# A nanobody on an ankyrin repeat surface

Our starting design was a nanobody that sat across the loops and neighbouring helices of its target, a protein from Enterobacterales with three ankyrin repeats.

The target: MSIILNKVKAFTNTKENRIEKLLFSNDIDLVKRVLITHPDINLNFINDEGKTALFGADYLKAEALINAGININAKDKDGNTALFFSDYMTSNLLLNKGANVNHRNNFGMTAIFRADRSKASLLIKAGARVNFKSHVDNTTALQMAYIRRDEAVMTVLIEAGADIHHNWRGYSAHAKAFMTTINERQAA

The starting nanobody: QVQLQESGGGLVQAGGSLRLSCAASERLFSTKSMGWFRQAPGREREFLAQINPSGDSTYYAESVKDRTTISRDNAKNTVYLEMNNLNADDTGIYFCAAYPTGPFGFIGDTSYWGQGTQVTVSS

Folding the sequences together gives this model.
Amino acid sequence: MSIILNKVKAFTNTKENRIEKLLFSNDIDLVKRVLITHPDINLNFINDEGKTALFGADYLKAEALINAGININAKDKDGNTALFFSDYMTSNLLLNKGANVNHRNNFGMTAIFRADRSKASLLIKAGARVNFKSHVDNTTALQMAYIRRDEAVMTVLIEAGADIHHNWRGYSAHAKAFMTTINERQAA
Amino acid sequence: QVQLQESGGGLVQAGGSLRLSCAASERLFSTKSMGWFRQAPGREREFLAQINPSGDSTYYAESVKDRTTISRDNAKNTVYLEMNNLNADDTGIYFCAAYPTGPFGFIGDTSYWGQGTQVTVSS
């Protein structure tokens, strides 16, 4: 209690230091204390990347910020939301609390474009569309997974209806070959 | 220089042309794709054109490809956007961006954005 209160007092005693910067701390007890002691805090405060404190927050911090009323769908400078950067458990929380699963950033990409297997499955269950094409070169999530050589994500996307025929620099041919391999493995 | 600086905006008559410049730091210019985007009030940011670091690959949004050219000048670390036959729908803030080369790398790799330059098309 007193150590955390002293940290809050020391920080707020300088005119150049905004109390909102404490929300970006990885110390959840400090963040919770600041939310209690400063109920009028600007939750929309952004860092140099245009990110609120919700970006990259673990489950407990995200829960505290959401309960305080932070904008779940705030965009950074690339048009990403916190859902783009969250781990599996935090992504589930964000989705349950109103994160837009199909939000497209400035490049036309959604959170599923770079998701790992477990997050991709979660996003699909939450209604993620799997066939959006990026604005910049018509890339899909399946093609990005192929370029990363992430067969687990490719499997999840194909099973959810990802278009194996969309051709970008020859990648549709590779997606067809991978689908044949999946079918052979499952039949064995 | 780690910033992107757009220039060349302003008022243009319908049917006219715009010619925008974006000066970049040498590091960004030599390692990142360079792109142009625009944003009308109340609208989402729209991709227009992209050029890779070597300059041998360009890509254009379908809606503007017939009247748009992106190019680069390696000596000046500058990328250019030319767009002809402007109409009122071309009004907006035009942004230069530098981002990982294709197919983008990963979302979350550092992208860089200029402050934007206003283009207004009047009839």

Numbering runs sequentially along each chain, with no antibody scheme. All the structures were computed rather than measured, so please take every effect on binding as a prediction.

In the binder's framework, E44 formed a salt bridge with target K75, while F37, R45 and W113 gathered around target N106 and F107. W113 also hydrogen-bonded to target D78. Binder F47, Y59, Y99 and F104 met target V136. From CDR3, P103 reached target I147 and W168, and I107 lay against target R114.

Each round changed the best design so far, which I'll call the parent sequence.

## CDR3 and the target's helices

Round 1 changed M to I at position 34 and I to W at position 107, after which the target was predicted to be bound better. Binder position 34 made no lasting contact either way. At 107, isoleucine had met only target R114, whereas tryptophan also covered F84 and M109, and binder S111 gained a hydrogen bond to target D78. A broad ring suits such aromatic, sulfur-bearing and cationic neighbours, so it was the likelier contributor, though never tested alone. Both changes went forward.

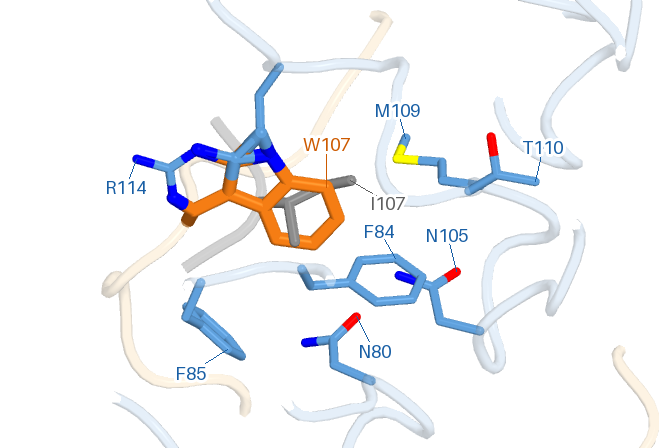
I to W at 107, with the old side chain gray, the new one orange, and target residues including F84, M109 and R114 blue. Only one of the repeated predictions is pictured each time, with dashes for its possible hydrogen bonds; some don't hold up in repeat predictions, and the text doesn't count them.

In round 2, F to G at position 104 with G to I at position 105 made predicted binding weaker. In the parent sequence, F104 now rested on target M144 and I147. Glycine traded that for a backbone hydrogen bond to target R114, while I105 only grazed the target. New contacts from binder Y59 and F106 apparently could not repay the lost hydrophobic packing, and the pair was dropped.

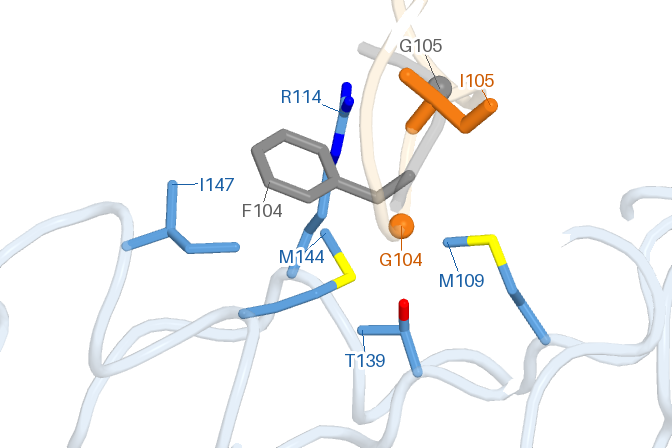
F to G at 104 and G to I at 105, near target R114, M144 and I147.

Round 3 brought P to F at position 103 and S to Y at position 111, and the binder's modelled hold loosened sharply. Binder P103 had touched target I147, and S111 had bonded to target D78. The variant could not be placed reliably, so crowding by the larger rings is only a guess. The parent sequence stayed.

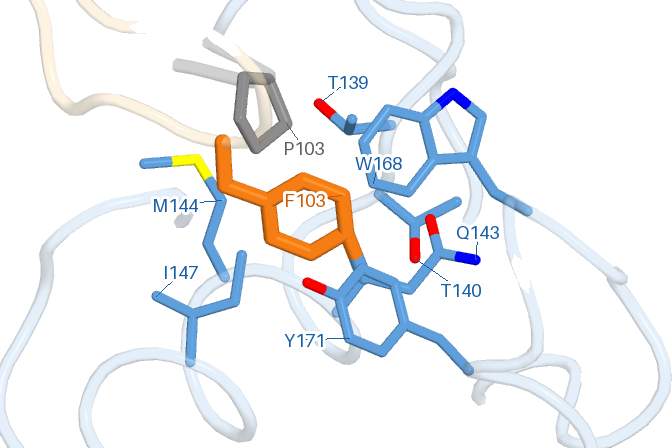
P to F at 103, near target M144, I147 and W168.

Round 4's pair, Q to L at position 50 and W to Q at position 107, was predicted to fall far short of the parent sequence. Binder Q50 had leaned on target V136, and W107 on target F84, M109 and R114. No dependable arrangement emerged. Glutamine offers much less nonpolar surface than tryptophan, but either change could have been responsible, and neither was kept.

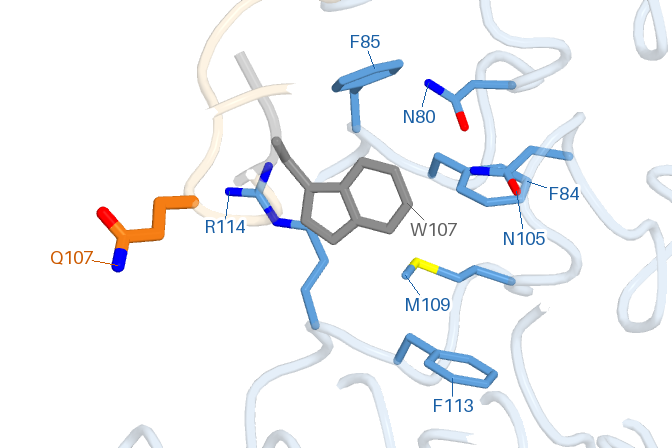
W to Q at 107, overlaid on the parent's pose beside target F84, M109 and R114.

Following Y to V at position 99 and W to D at position 107, in round 5, the target was expected to be bound far worse. Binder Y99 had pressed against target F107, so aromatic contacts were removed at both positions. The variant's placement was uncertain, and it was discarded. Aspartate might seem a natural partner for target R114, but it probably suited the greasy surroundings poorly.

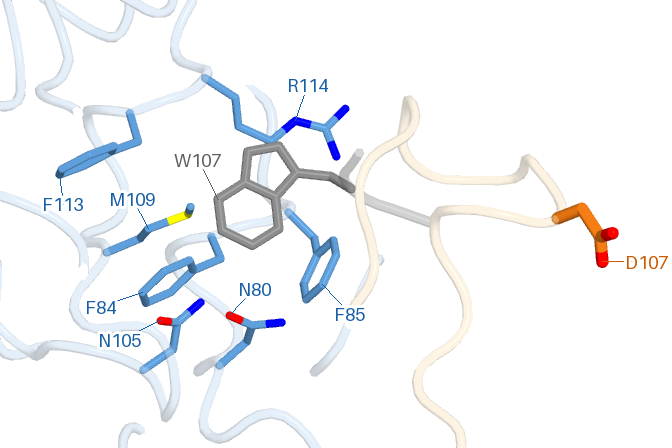
W to D at 107, overlaid on the parent's pose beside target F84, M109 and R114.

In round 6, Y to D at position 99 with F to Q at position 104 made computed binding much weaker. The old rings had covered target F107, M144 and I147, all hydrophobic and plausibly poor company for polar replacements. There was no trustworthy complex to inspect, and the parent sequence remained.

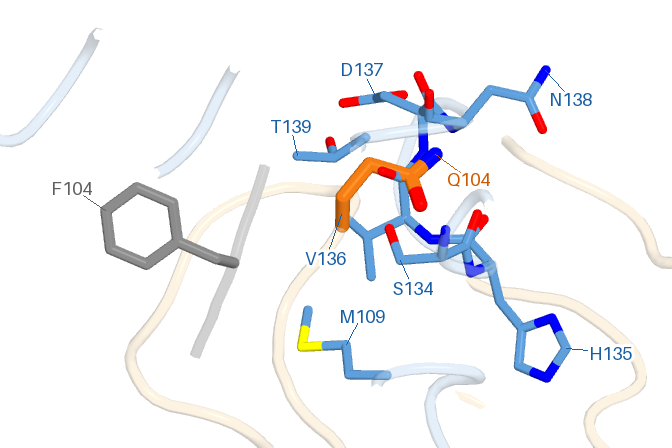
F to Q at 104, overlaid on the parent's pose near target M109, H135 and V136.

With G to I at position 105 and W to Y at position 107, in round 7, the predicted hold stayed about the same. Tyrosine kept none of tryptophan's steady contacts. However, binder I105 settled against target F107 and M109, and binder F106 against target M109 and M144. Packing gained nearby may have offset the loss. The pair was not adopted.

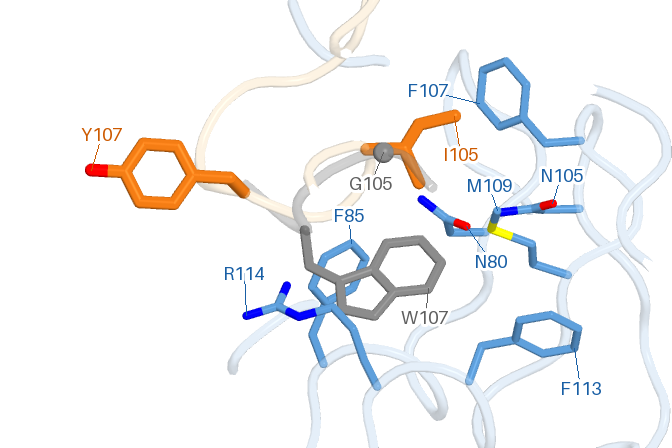
W to Y at 107 and G to I at 105, near target F107, M109 and R114.

## CDR2, CDR3 and the target loop around H135

Round 8 paired S to K at position 57 with Y to K at position 59, and in the prediction it badly underperformed the parent sequence. Binder S57 had had no regular partner, but Y59 had lain on target H135 and hydrogen-bonded to N138. Lysines might have sought target D137, yet no convincing placement appeared, and they were set aside.

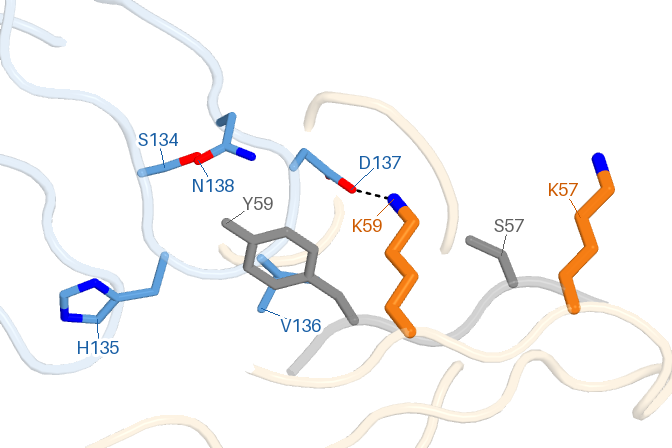
S to K at 57 and Y to K at 59, near target H135, D137 and N138.

After round 9's F to L at position 104 and S to F at position 111, the target was predicted to be bound far worse. The binder gave up its ring on target M144 and I147 and its serine at target D78, and found no reliable position. As in round 3, a bulky residue at 111 was a suspect, though unproven. Neither change survived.

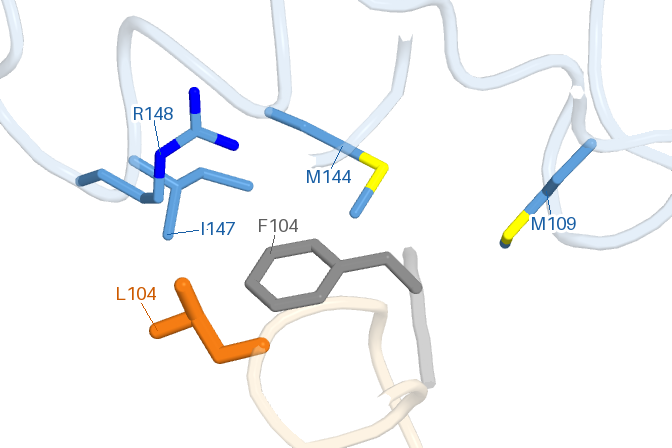
F to L at 104, overlaid on the parent's pose beside target M144, I147 and R148.

In round 10, G to I at position 102 with G to P at position 105 made little difference to modelled binding. The glycines had hardly engaged the target. Now I102 reached target W168 and R169, and the P105 backbone hydrogen-bonded to target R114, while binder F104 exchanged target I147 for F107. These contacts don't explain the lack of gain, and the parent sequence stood.

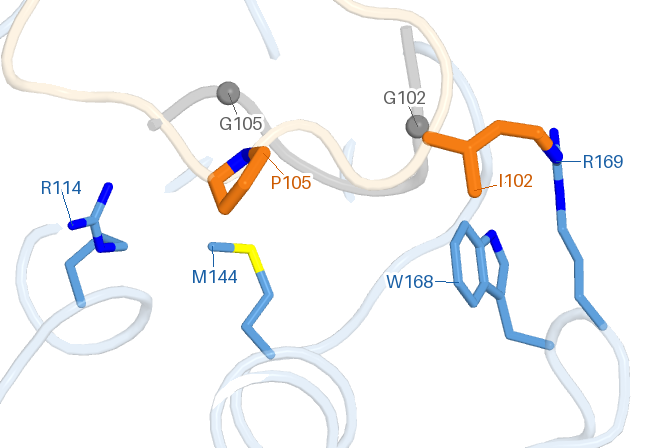
G to I at 102 and G to P at 105, near target R114, W168 and R169.

With P to A at position 103 and F to E at position 106, in round 11, the expected hold loosened. The binder shifted: A103 touched target M144 as well as I147, and W107 gained contacts around target F84, F85 and F113. E106, like the phenylalanine, merely brushed target R114. Lost proline rigidity or an unpaired charge may have outweighed the extra contacts. The pair was dropped.

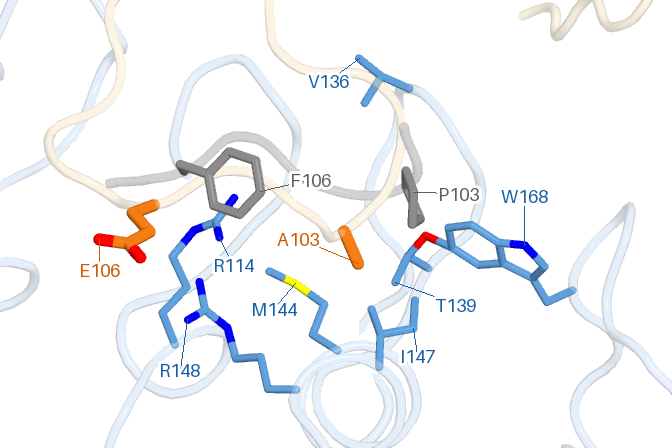
P to A at 103 and F to E at 106, near target R114, M144 and I147.

Round 12's combination, P to H at position 103 and W to N at position 107, fell far below the parent sequence in predicted binding. Polar groups replaced side chains that had rested on target I147 and the patch around M109, probably a poor exchange. The variant had no credible placement and went no further.

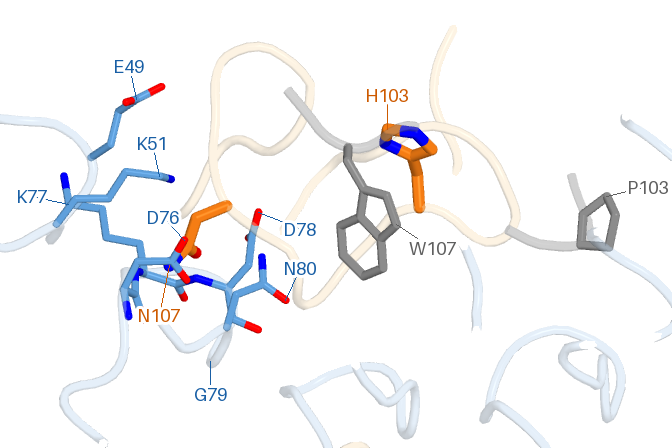
W to N at 107 and P to H at 103, overlaid on the parent's pose, with target K77, D78 and N80.

Following Y to N at position 59 and G to R at position 102, in round 13, the target was predicted to be bound better. Binder N59 replaced tyrosine's contacts with a hydrogen bond to the backbone of target H135. R102 lay against target D137, where glycine had offered nothing, though binder S111 lost its bond to target D78. A short amide suits exposed backbone, and arginine may have complemented the acidic residue. Both entered the parent sequence, their contributions unresolved.

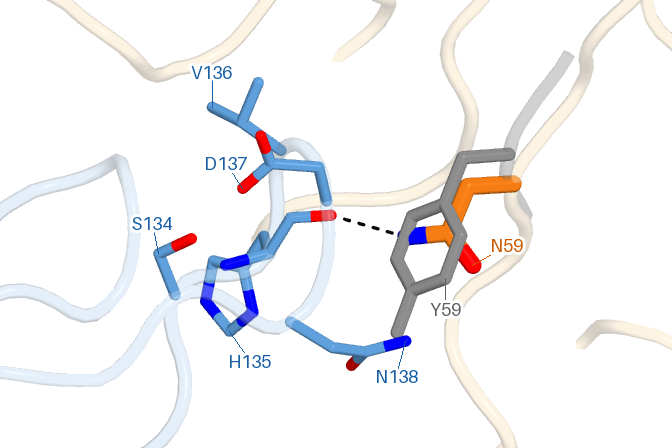
Y to N at 59, beside target H135, D137 and N138.

## CDR1 and CDR3

In round 14, L to I at position 28 with Y to M at position 99 made predicted binding stronger. Binder position 28 had no steady contact before or after. M99 kept tyrosine's partners, target F107 and V136, and added H135. The binder shifted, so that Q50 and S57 hydrogen-bonded to target D137, while Q50 lost its bond to target V136 and R45 left target N106. Perhaps long, flexible methionine fitted where short valine and charged aspartate could not. Both changes were kept.

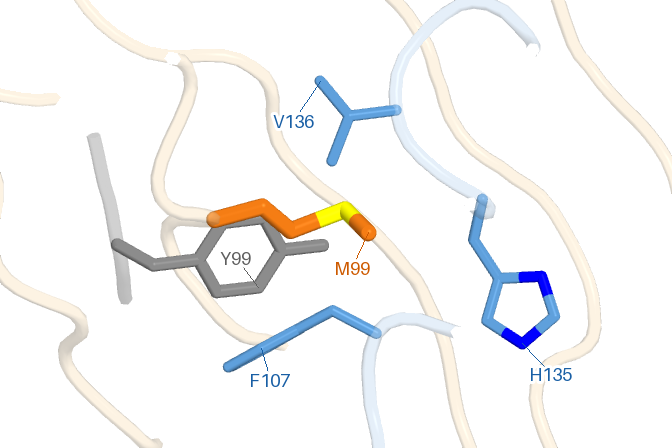
Y to M at 99, among target F107, H135 and V136.

With S to D at position 33 and R to S at position 102, in round 15, the computed hold loosened greatly. Binder S33 had only skimmed target V136 and D137, and R102 by now just grazed target M144, so contacts explain little. Adding an acid near target D137 while removing a positive charge may have caused repulsion. The variant could not be positioned with confidence and was discarded.

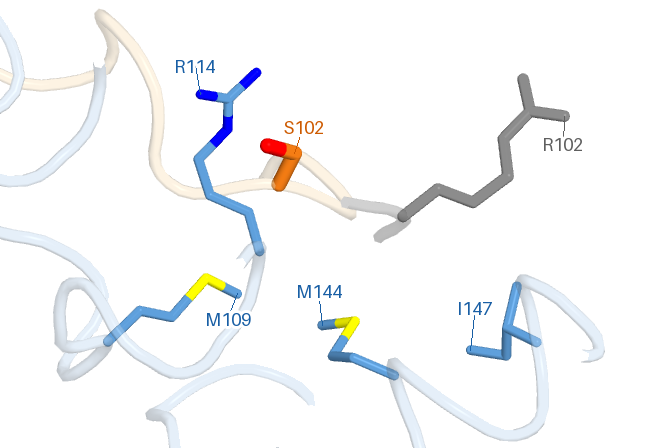
R to S at 102, overlaid on the parent's pose near target R114, M144 and I147.

Round 16 combined S to A at position 33 with F to M at position 106, and was predicted to roughly match the parent sequence. Binder A33 stayed at the fringe of target V136. M106 met target I147 and R148, where phenylalanine had lacked a stable partner, but this brought no evident benefit, and the pair was not kept.

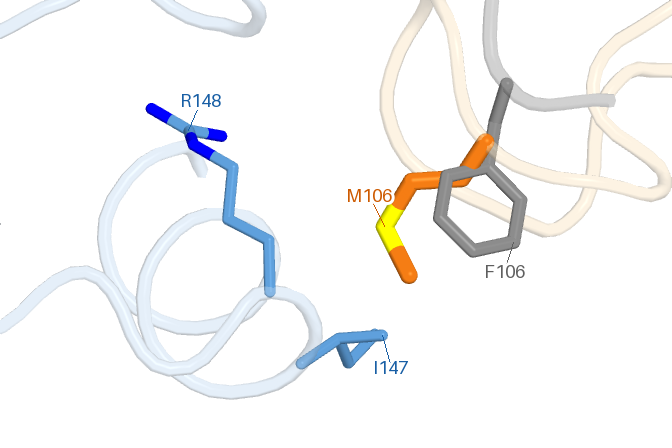
F to M at 106, beside target I147 and R148.

## The whole interface

The best design came from round 14 and carried I28, I34, N59, M99, R102 and W107. It was predicted to bind far better than the start, with moderate confidence in its interface.

Its sequence: QVQLQESGGGLVQAGGSLRLSCAASERIFSTKSIGWFRQAPGREREFLAQINPSGDSTNYAESVKDRTTISRDNAKNTVYLEMNNLNADDTGIYFCAAMPTRPFGFWGDTSYWGQGTQVTVSS

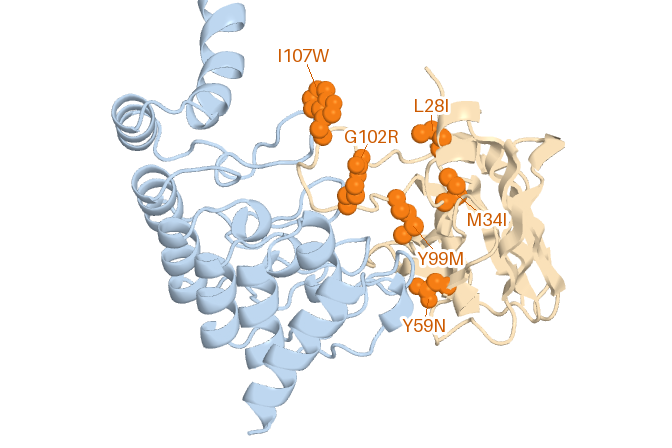
The whole final complex, with the target pale blue, the binder pale orange, and side chains that differ from the start as orange spheres.

So what did this target want? The predictions favored binder aromatics F37 and W113 around target N106 and F107, F47 on target H135, and acidic E44 opposite target K75. They favored a flexible hydrophobic residue at binder 99, and neutral hydrogen-bonding side chains at 50, 57 and 59 along target H135 to D137.

In CDR3, they favored proline at 103 and phenylalanine at 104 against the target's helices, and a small serine at 111 beside target D78. A large hydrophobic or aromatic residue seemed preferred at binder 107, although W107 was not among the final steady contacts.

They disfavored Q, N or D at binder 107, V or D at 99, aromatic rings at 103 or 111, lysines at 57 and 59, and acids at 33 or 106. Since changes always came in pairs, take each of those warnings as an inference.